User: The target is a phage tail assembly protein from Zooshikellaceae, possibly just one domain of it.

Target sequence: MTTLNTVELKEPITRGKKTLDKISLREPRAGELRGLELMSIVRMDVNSLRILLPRISELNANEVDQLHPADLTKLASEITVFLAG

Starting antibody Fv, numbered sequentially along each chain: VH: QVQLVQSGAEVKKPGASVKVSCRASGYNIADFANSWVRQAPGQGLEWMGWIRRNFGLIDYSQKLQGRVTMTTDTSTNTVYMELRTLQSDDTAVYYCARLVFPRPGMTPEERRNVWGQGTTVTVSS VL: DVVMTQSPLSLPVTLGQPASISCRSSQSLALGGGDSLLNWFQQGPGQSPRRLIYKGSNRASGVPDRFSGSGSGTDFTLKISRVEAEDVGVYYCMQLLGGRRTFGGGTKVEIK

Computed backbone of the complex, before any changes:
Amino acid sequence: MTTLNTVELKEPITRGKKTLDKISLREPRAGELRGLELMSIVRMDVNSLRILLPRISELNANEVDQLHPADLTKLASEITVFLAG
Amino acid sequence: QVQLVQSGAEVKKPGASVKVSCRASGYNIADFANSWVRQAPGQGLEWMGWIRRNFGLIDYSQKLQGRVTMTTDTSTNTVYMELRTLQSDDTAVYYCARLVFPRPGMTPEERRNVWGQGTTVTVSS
Amino acid sequence: DVVMTQSPLSLPVTLGQPASISCRSSQSLALGGGDSLLNWFQQGPGQSPRRLIYKGSNRASGVPDRFSGSGSGTDFTLKISRVEAEDVGVYYCMQLLGGRRTFGGGTKVEIK
């Protein structure tokens, strides 16, 4: 099982009484990429990332919606270097 | 021994097109992003675009969008860059490169960046 | 596109002395684990470029340990602890944010 980097969030998000301040990403497989255009992910299309991130991390879609834009970009960049790096 | 060997120097007139070839050995071009970078005389490096055949991904620099086309021929393990509607400021050395951003699980050879020898394209009347 | 600003443009240096090159991006290049979407390249006279540093601070294979990269976010530095004659050439940073790459303008290192 291959993982991408763990990303420390600039603005942690709250889950109940817990704080999520670090997000682990898995390397996406074809199943997680289903229904997505790879170039849209590379270009950091927010709708595509909202679908992909819950499939490869501990985030749910609502939590993706709460991410600071800089944190979303940092998470997306880990995926982009896999696809384009 | 990963290598990228480019086609020879070209002299073109304004308005013409040029197609530079880049033959890879020691790896399958379909498995990596293959970039093109140019350098005008006395100037810095300018990224032109990249192609990754196995993911169906192509992207070009915004400056060159519409004038450049990158293609592959997997049967000859060759990447091509065609630049159309040439102008004098397109005079440059054109490099192909395998520019790898290393990830866990890559072999030492897969992590290596490799550049072609460069192809001089001169655009003059 | 992300704008990369390198300084200085020219860096005359005495053999055996340190050299420092700065690169600043218009957008954050941060990755997880303290890594960055930033590479450093060296181009000797009449040669193709070669990679020195990847992910902001990781030396590429075969690169001497006198080369080091540091920085994060938008500000990055390449250092040569003791310049040797073979280090003459032009140094470029390059960003990889969003799949499109941009080189800095280059820093020419020469022996004075």

Reply: All structures and outcomes here are model predictions, not experimental results.

User: Light-chain L96, in CDR-L3, has no steady target contact. Does L to F at position 96 make a weaker binder?

Reply: Not weaker; stronger, in fact, by prediction. F96 rests against target A84 and G85, probably because its larger ring reaches the target's C-terminus. This candidate becomes the current lead.

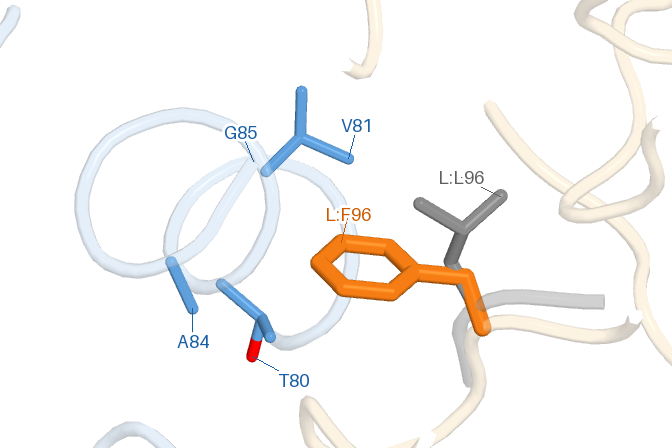
Light-chain L to F at position 96 (old side chain gray, new orange), with target T80, V81, A84 and G85 (blue). These views use one predicted model apiece and draw its polar contacts as dashes; the text goes by what most predictions agree on, which may be fewer bonds.

User: The next candidate has heavy-chain R to A at position 111, and light-chain G to A at 32 and R to V at 101. R111 lacks steady contact, G32's backbone hydrogen-bonds to target E78, and R101 to target A84's backbone. Does binding rise?

Reply: Yes, predicted binding rises, and all three enter the current lead. A32 keeps its bond and adds contact with target N5 and V7, while A111 and V101 make no steady contact. Heavy-chain W50 gains target M39 and V42. Better packing may explain it, but no substitution can be credited individually.

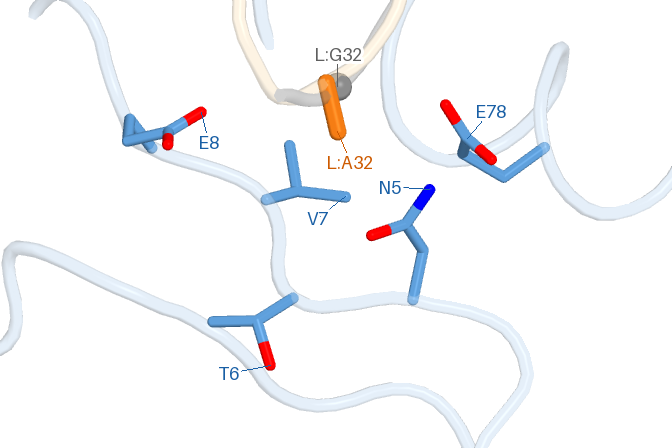
Light-chain G to A at position 32, with target N5, T6, V7, E8 and E78.

User: Heavy-chain W50 contacts target M39, V42 and A84, F55 contacts L83, and R103 contacts V81 and F82. What happens with W to L at position 50, F to T at 55 and R to K at 103?

Reply: Predicted binding decreases sharply, with no reliable placement on the target. Removing two aromatic rings plausibly strips away too much hydrophobic contact.

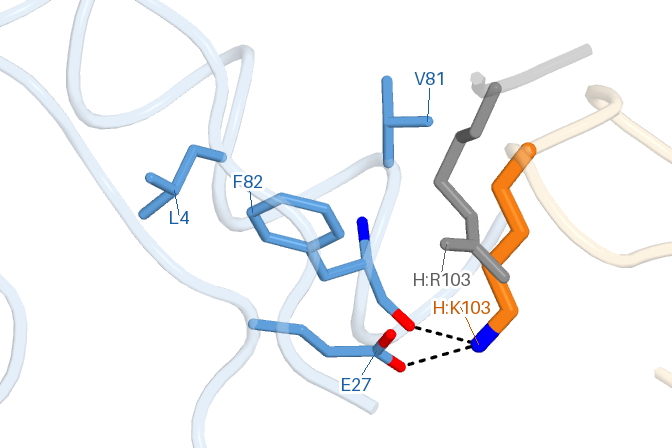
Heavy-chain R to K at position 103, with target L4, E27, V81 and F82.

User: Light-chain A30 grazes target K74 and S77, and G33 has no steady contact. Are A to L at position 30 and G to N at 33 expected to increase affinity?

Reply: No; a large decrease is expected. L30 still only grazes, and N33 hydrogen-bonds to target N5. The contacts don't explain the drop, though CDR-L1 may need small residues here.

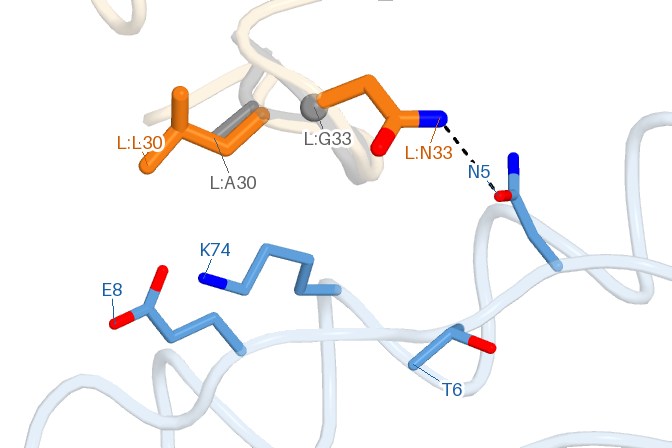
Light-chain A to L at position 30 and G to N at 33, with target N5, T6, E8 and K74.

User: Heavy-chain F55, in CDR-H2, lies against target L83. Would F to Y at position 55 tighten or loosen the grip?

Reply: Neither, the prediction suggests. Y55 keeps that contact, so the ring seems to serve with or without a hydroxyl. The current lead retains F55.

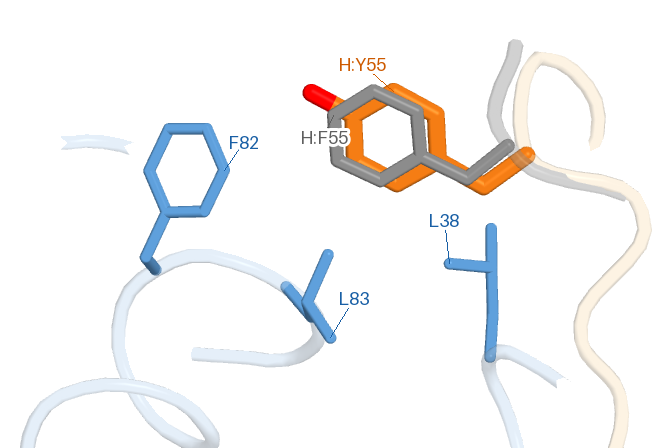
Heavy-chain F to Y at position 55, with target L38, F82 and L83.

User: Heavy-chain W50 contacts target M39, V42 and A84, while light-chain G98 skims V42, R43, M44 and T80. Do W to I at position 50 and G to I at 98 sacrifice binding strength?

Reply: Yes, predicted strength falls steeply, and the binding position becomes uncertain. Isoleucine may be too small to replace tryptophan, too bulky to replace glycine, or both.

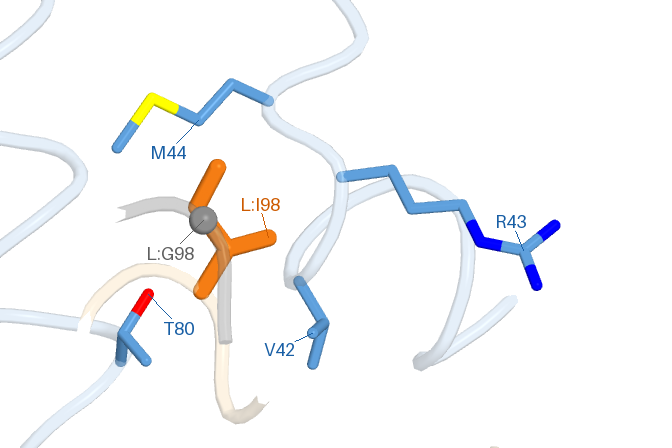
Light-chain G to I at position 98, with target V42, R43, M44 and T80.

User: Light-chain F96 meets target A84 and G85. Does reverting F to L at position 96 make a weaker binder?

Reply: Not weaker, just about equivalent in prediction. L96 only brushes target T80, A84 and G85, so the ring's benefit apparently depends on the surrounding residues. F96 stays.

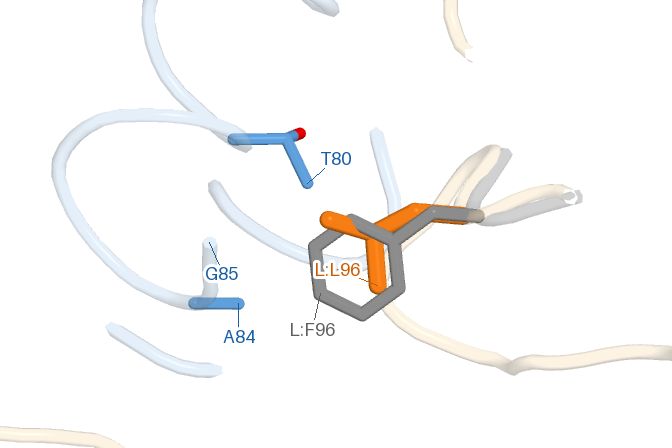
Light-chain F to L at position 96, with target T80, A84 and G85.

User: Heavy-chain R103, in CDR-H3, lies along target V81 and F82, and light-chain A30 grazes K74 and S77. Does binding rise after R to G at position 103 and A to L at 30?

Reply: No, predicted binding falls a long way. L30 now contacts target K74, but G103 has no steady contact. Losing arginine's long chain over hydrophobic residues may hurt, though L30 also featured in an earlier large drop.

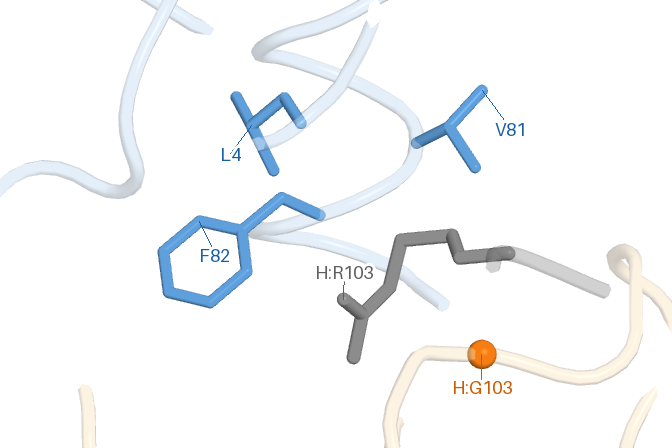
Heavy-chain R to G at position 103, with target L4, V81 and F82.

User: Heavy-chain R52 hydrogen-bonds to the backbone of target F82 and L83, and light-chain L97 contacts M44. What happens with R to F at position 52 and L to E at 97?

Reply: Predicted binding decreases greatly, leaving no dependable arrangement. Phenylalanine cannot donate those bonds, and glutamate puts charge beside methionine; either could be responsible.

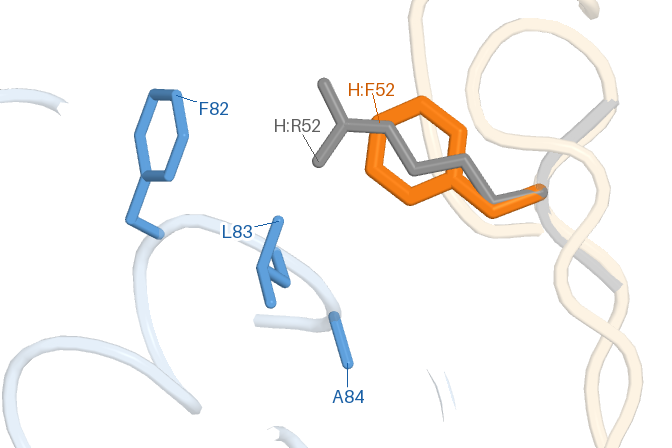
Heavy-chain R to F at position 52, laid onto the earlier design's pose, with target F82, L83 and A84.

User: Heavy-chain L57 contacts target L38, M39 and L83, and F101 contacts G85. Are L to H at position 57 and F to K at 101 expected to increase affinity?

Reply: No; a large decrease is expected, and the binder has no convincing placement. Both substitutions make hydrophobic contact residues polar, which probably spoils the packing.

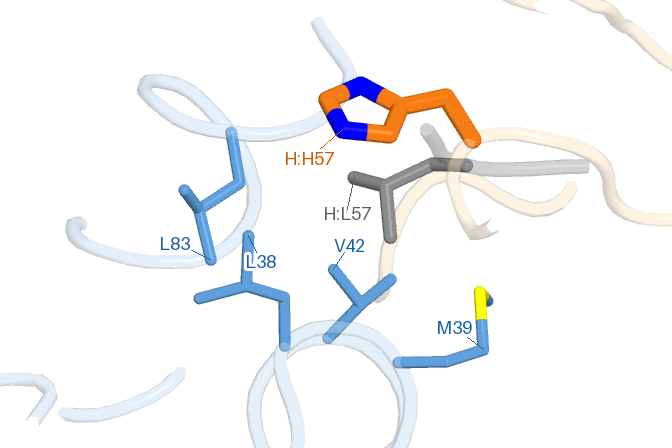
Heavy-chain L to H at position 57, laid onto the earlier design's pose, with target L38, M39, V42 and L83.

User: Heavy-chain L99 skims target G85, heavy-chain P104 lacks steady contact, and light-chain F96 meets A84 and G85. Would heavy-chain L to F at position 99 and P to Y at 104, with light-chain F to E at 96, tighten or loosen the grip?

Reply: Loosen it greatly, by prediction, with no trustworthy complex. Glutamate may be unwelcome near the target's C-terminal carboxylate, or the new rings may distort CDR-H3.

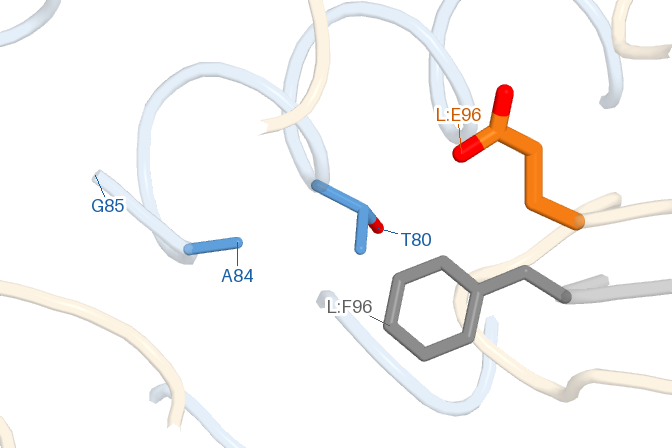
Light-chain F to E at position 96, with target T80, A84 and G85.

User: Heavy-chain F55 contacts target L83, heavy-chain F101 contacts G85, and light-chain L31 contacts S77 and E78. Do heavy-chain F to I at position 55 and F to L at 101, with light-chain L to G at 31, sacrifice strength?

Reply: Yes, much predicted strength is sacrificed. I55 reaches target L38 and L83, and L101 meets V81, but G31 only brushes T6 and E78. Heavy-chain W50 loses target M39 and V42, suggesting that the smaller side chains together change the fit.

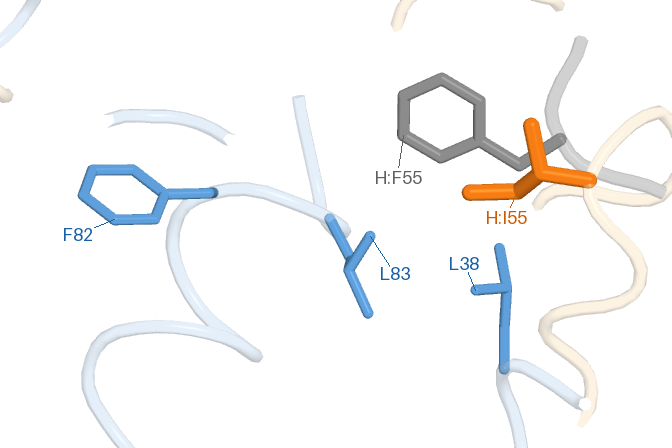
Heavy-chain F to I at position 55, with target L38, F82 and L83.

User: Heavy-chain R52 bonds to the backbone of target F82 and L83, and F101 touches G85. Do R to K at position 52 and F to W at 101 make a weaker binder?

Reply: Not weaker; stronger, as modelled, and both join the current lead. K52 keeps the bond to target L83, W101 covers G85, and light-chain F96 gains T80. Lysine probably still suits the exposed carbonyls at the helix end while tryptophan offers more surface, but their effects aren't separated.

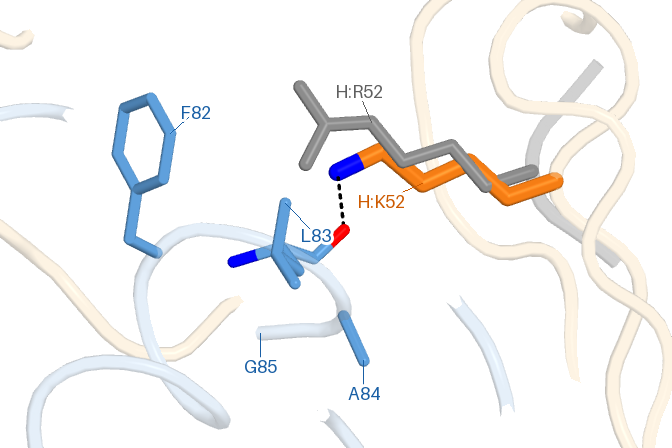
Heavy-chain R to K at position 52, with target F82, L83, A84 and G85.

User: Heavy-chain K52 bonds to target L83's backbone, and I58 grazes M39. Does binding rise after K to R at position 52 and I to P at 58?

Reply: No, computed binding falls sharply. Neither new residue holds a steady contact, and neighboring L57 loses target L38 and M39. Arginine served in earlier leads, so proline distorting CDR-H2 is the likelier cause.

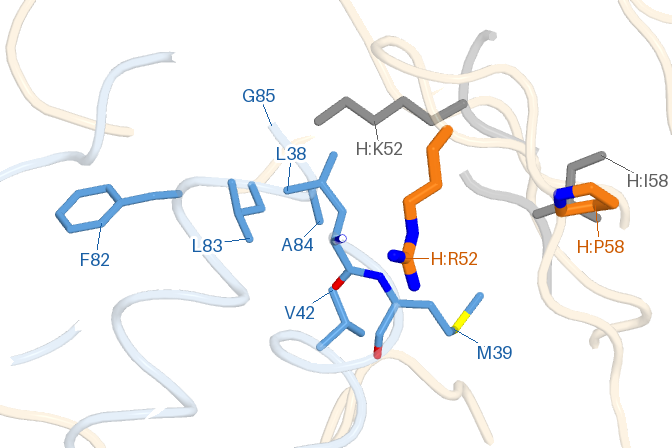
Heavy-chain K to R at position 52 and I to P at 58, with target L38, M39, V42 and F82 through G85.

User: Light-chain F96 now contacts target T80, A84 and G85. What happens with F to L at position 96 this time?

Reply: Predicted binding decreases. L96 only skims target T80 and G85. The ring appears to matter more in this lead, where it also reaches T80, so F96 stays.

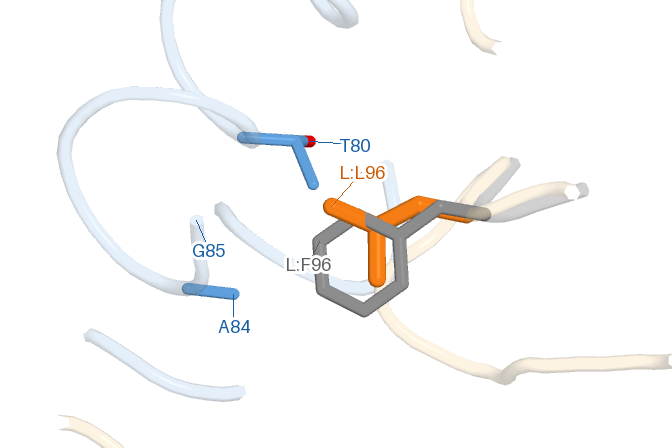
Light-chain F to L at position 96, with target T80, A84 and G85.

User: Light-chain G99, in CDR-L3, brushes target V42 and T80. Is G to P at position 99 expected to increase affinity?

Reply: No; a large decrease is expected. P99 presses against target V42 and M44, but the binder shifts: heavy-chain W50 and D59 lose M39, and W101 loses G85. The loop probably needs glycine's small size or flexibility.

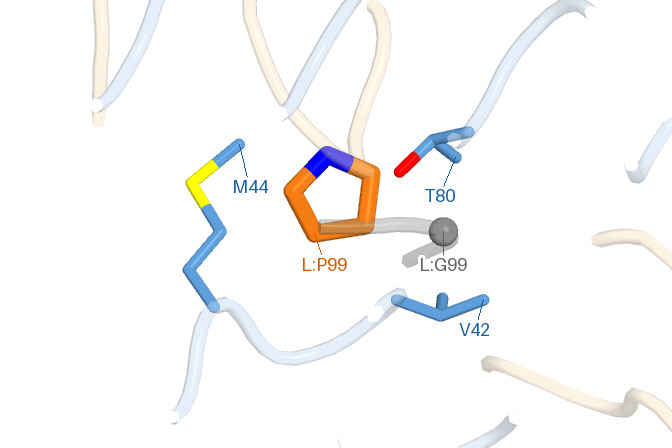
Light-chain G to P at position 99, with target V42, M44 and T80.

User: Heavy-chain K52 bonds to target L83's backbone. Would K to Y at position 52 tighten or loosen the grip?

Reply: Loosen it, the prediction says. Y52 merely grazes target L83 and A84, without the bond. A flexible, positive donor seems to suit this helix end better than a ring.

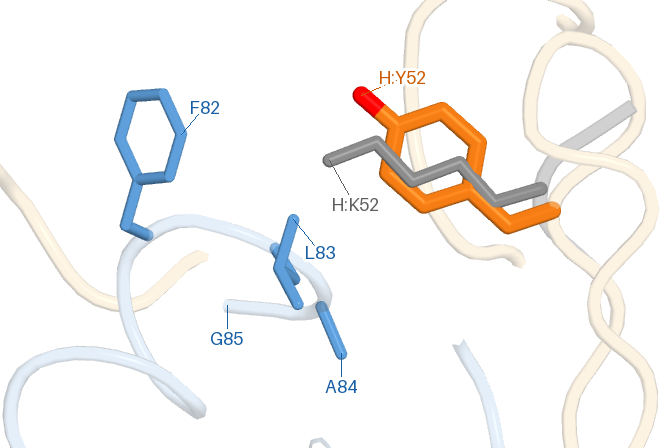
Heavy-chain K to Y at position 52, with target F82, L83, A84 and G85.

User: Light-chain L31 rests on target S77 and E78, and L97 on M44. Do L to N at position 31 and L to R at 97 sacrifice strength?

Reply: Yes, predicted strength drops heavily. N31 hydrogen-bonds to target E78, but R97 only skims M44 and T73. One polar bond apparently cannot repay the packing of two leucines.

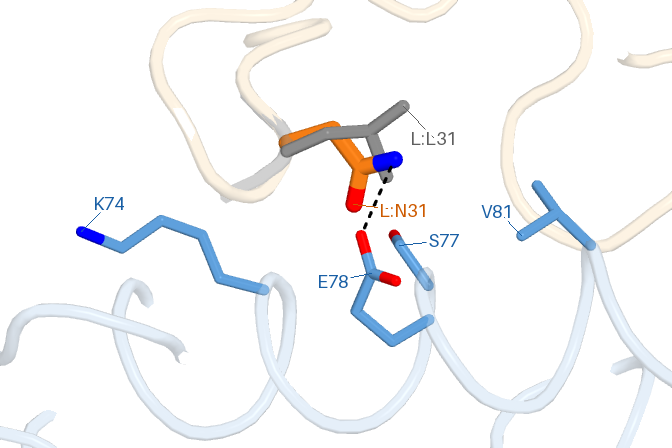
Light-chain L to N at position 31, with target K74, S77, E78 and V81.

User: Which design is best overall, and what does this target want?

Reply: The current lead, with heavy-chain K52, W101 and A111 and light-chain A32, F96 and V101, is predicted to bind far better than the start.

Final sequence: VH: QVQLVQSGAEVKKPGASVKVSCRASGYNIADFANSWVRQAPGQGLEWMGWIKRNFGLIDYSQKLQGRVTMTTDTSTNTVYMELRTLQSDDTAVYYCARLVWPRPGMTPEEARNVWGQGTTVTVSS VL: DVVMTQSPLSLPVTLGQPASISCRSSQSLALAGGDSLLNWFQQGPGQSPRRLIYKGSNRASGVPDRFSGSGSGTDFTLKISRVEAEDVGVYYCMQFLGGRVTFGGGTKVEIK

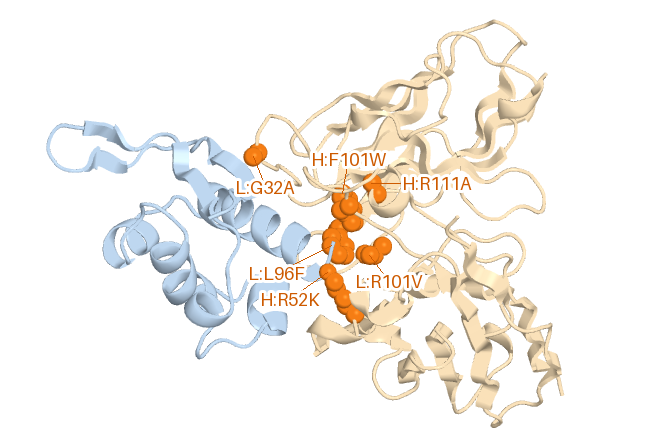
The whole final complex, target pale blue and binder pale orange, with side chains that differ from the start as orange spheres.

The predictions favor hydrophobic cover over target L38, M39, V42 and the C-terminal helix. On the heavy chain, that means W50, L57, F or Y at 55, and a large aromatic at 101. They also favor lysine or arginine at 52 for target L83's backbone, R103 along V81 and F82, and keeping D59, whose salt bridge to target R43 was never tested by substitution.

On the light chain, they favor F96 at the target's C-terminus, leucines at 31 and 97, and small residues at 30, 32, 33, 98 and 99. They disfavor proline at light-chain 99 or heavy-chain 58, rings at heavy-chain 52, and shrinking the hydrophobic contact residues or making them polar. Many of these preferences come from combined substitutions, so they are less certain for any single position.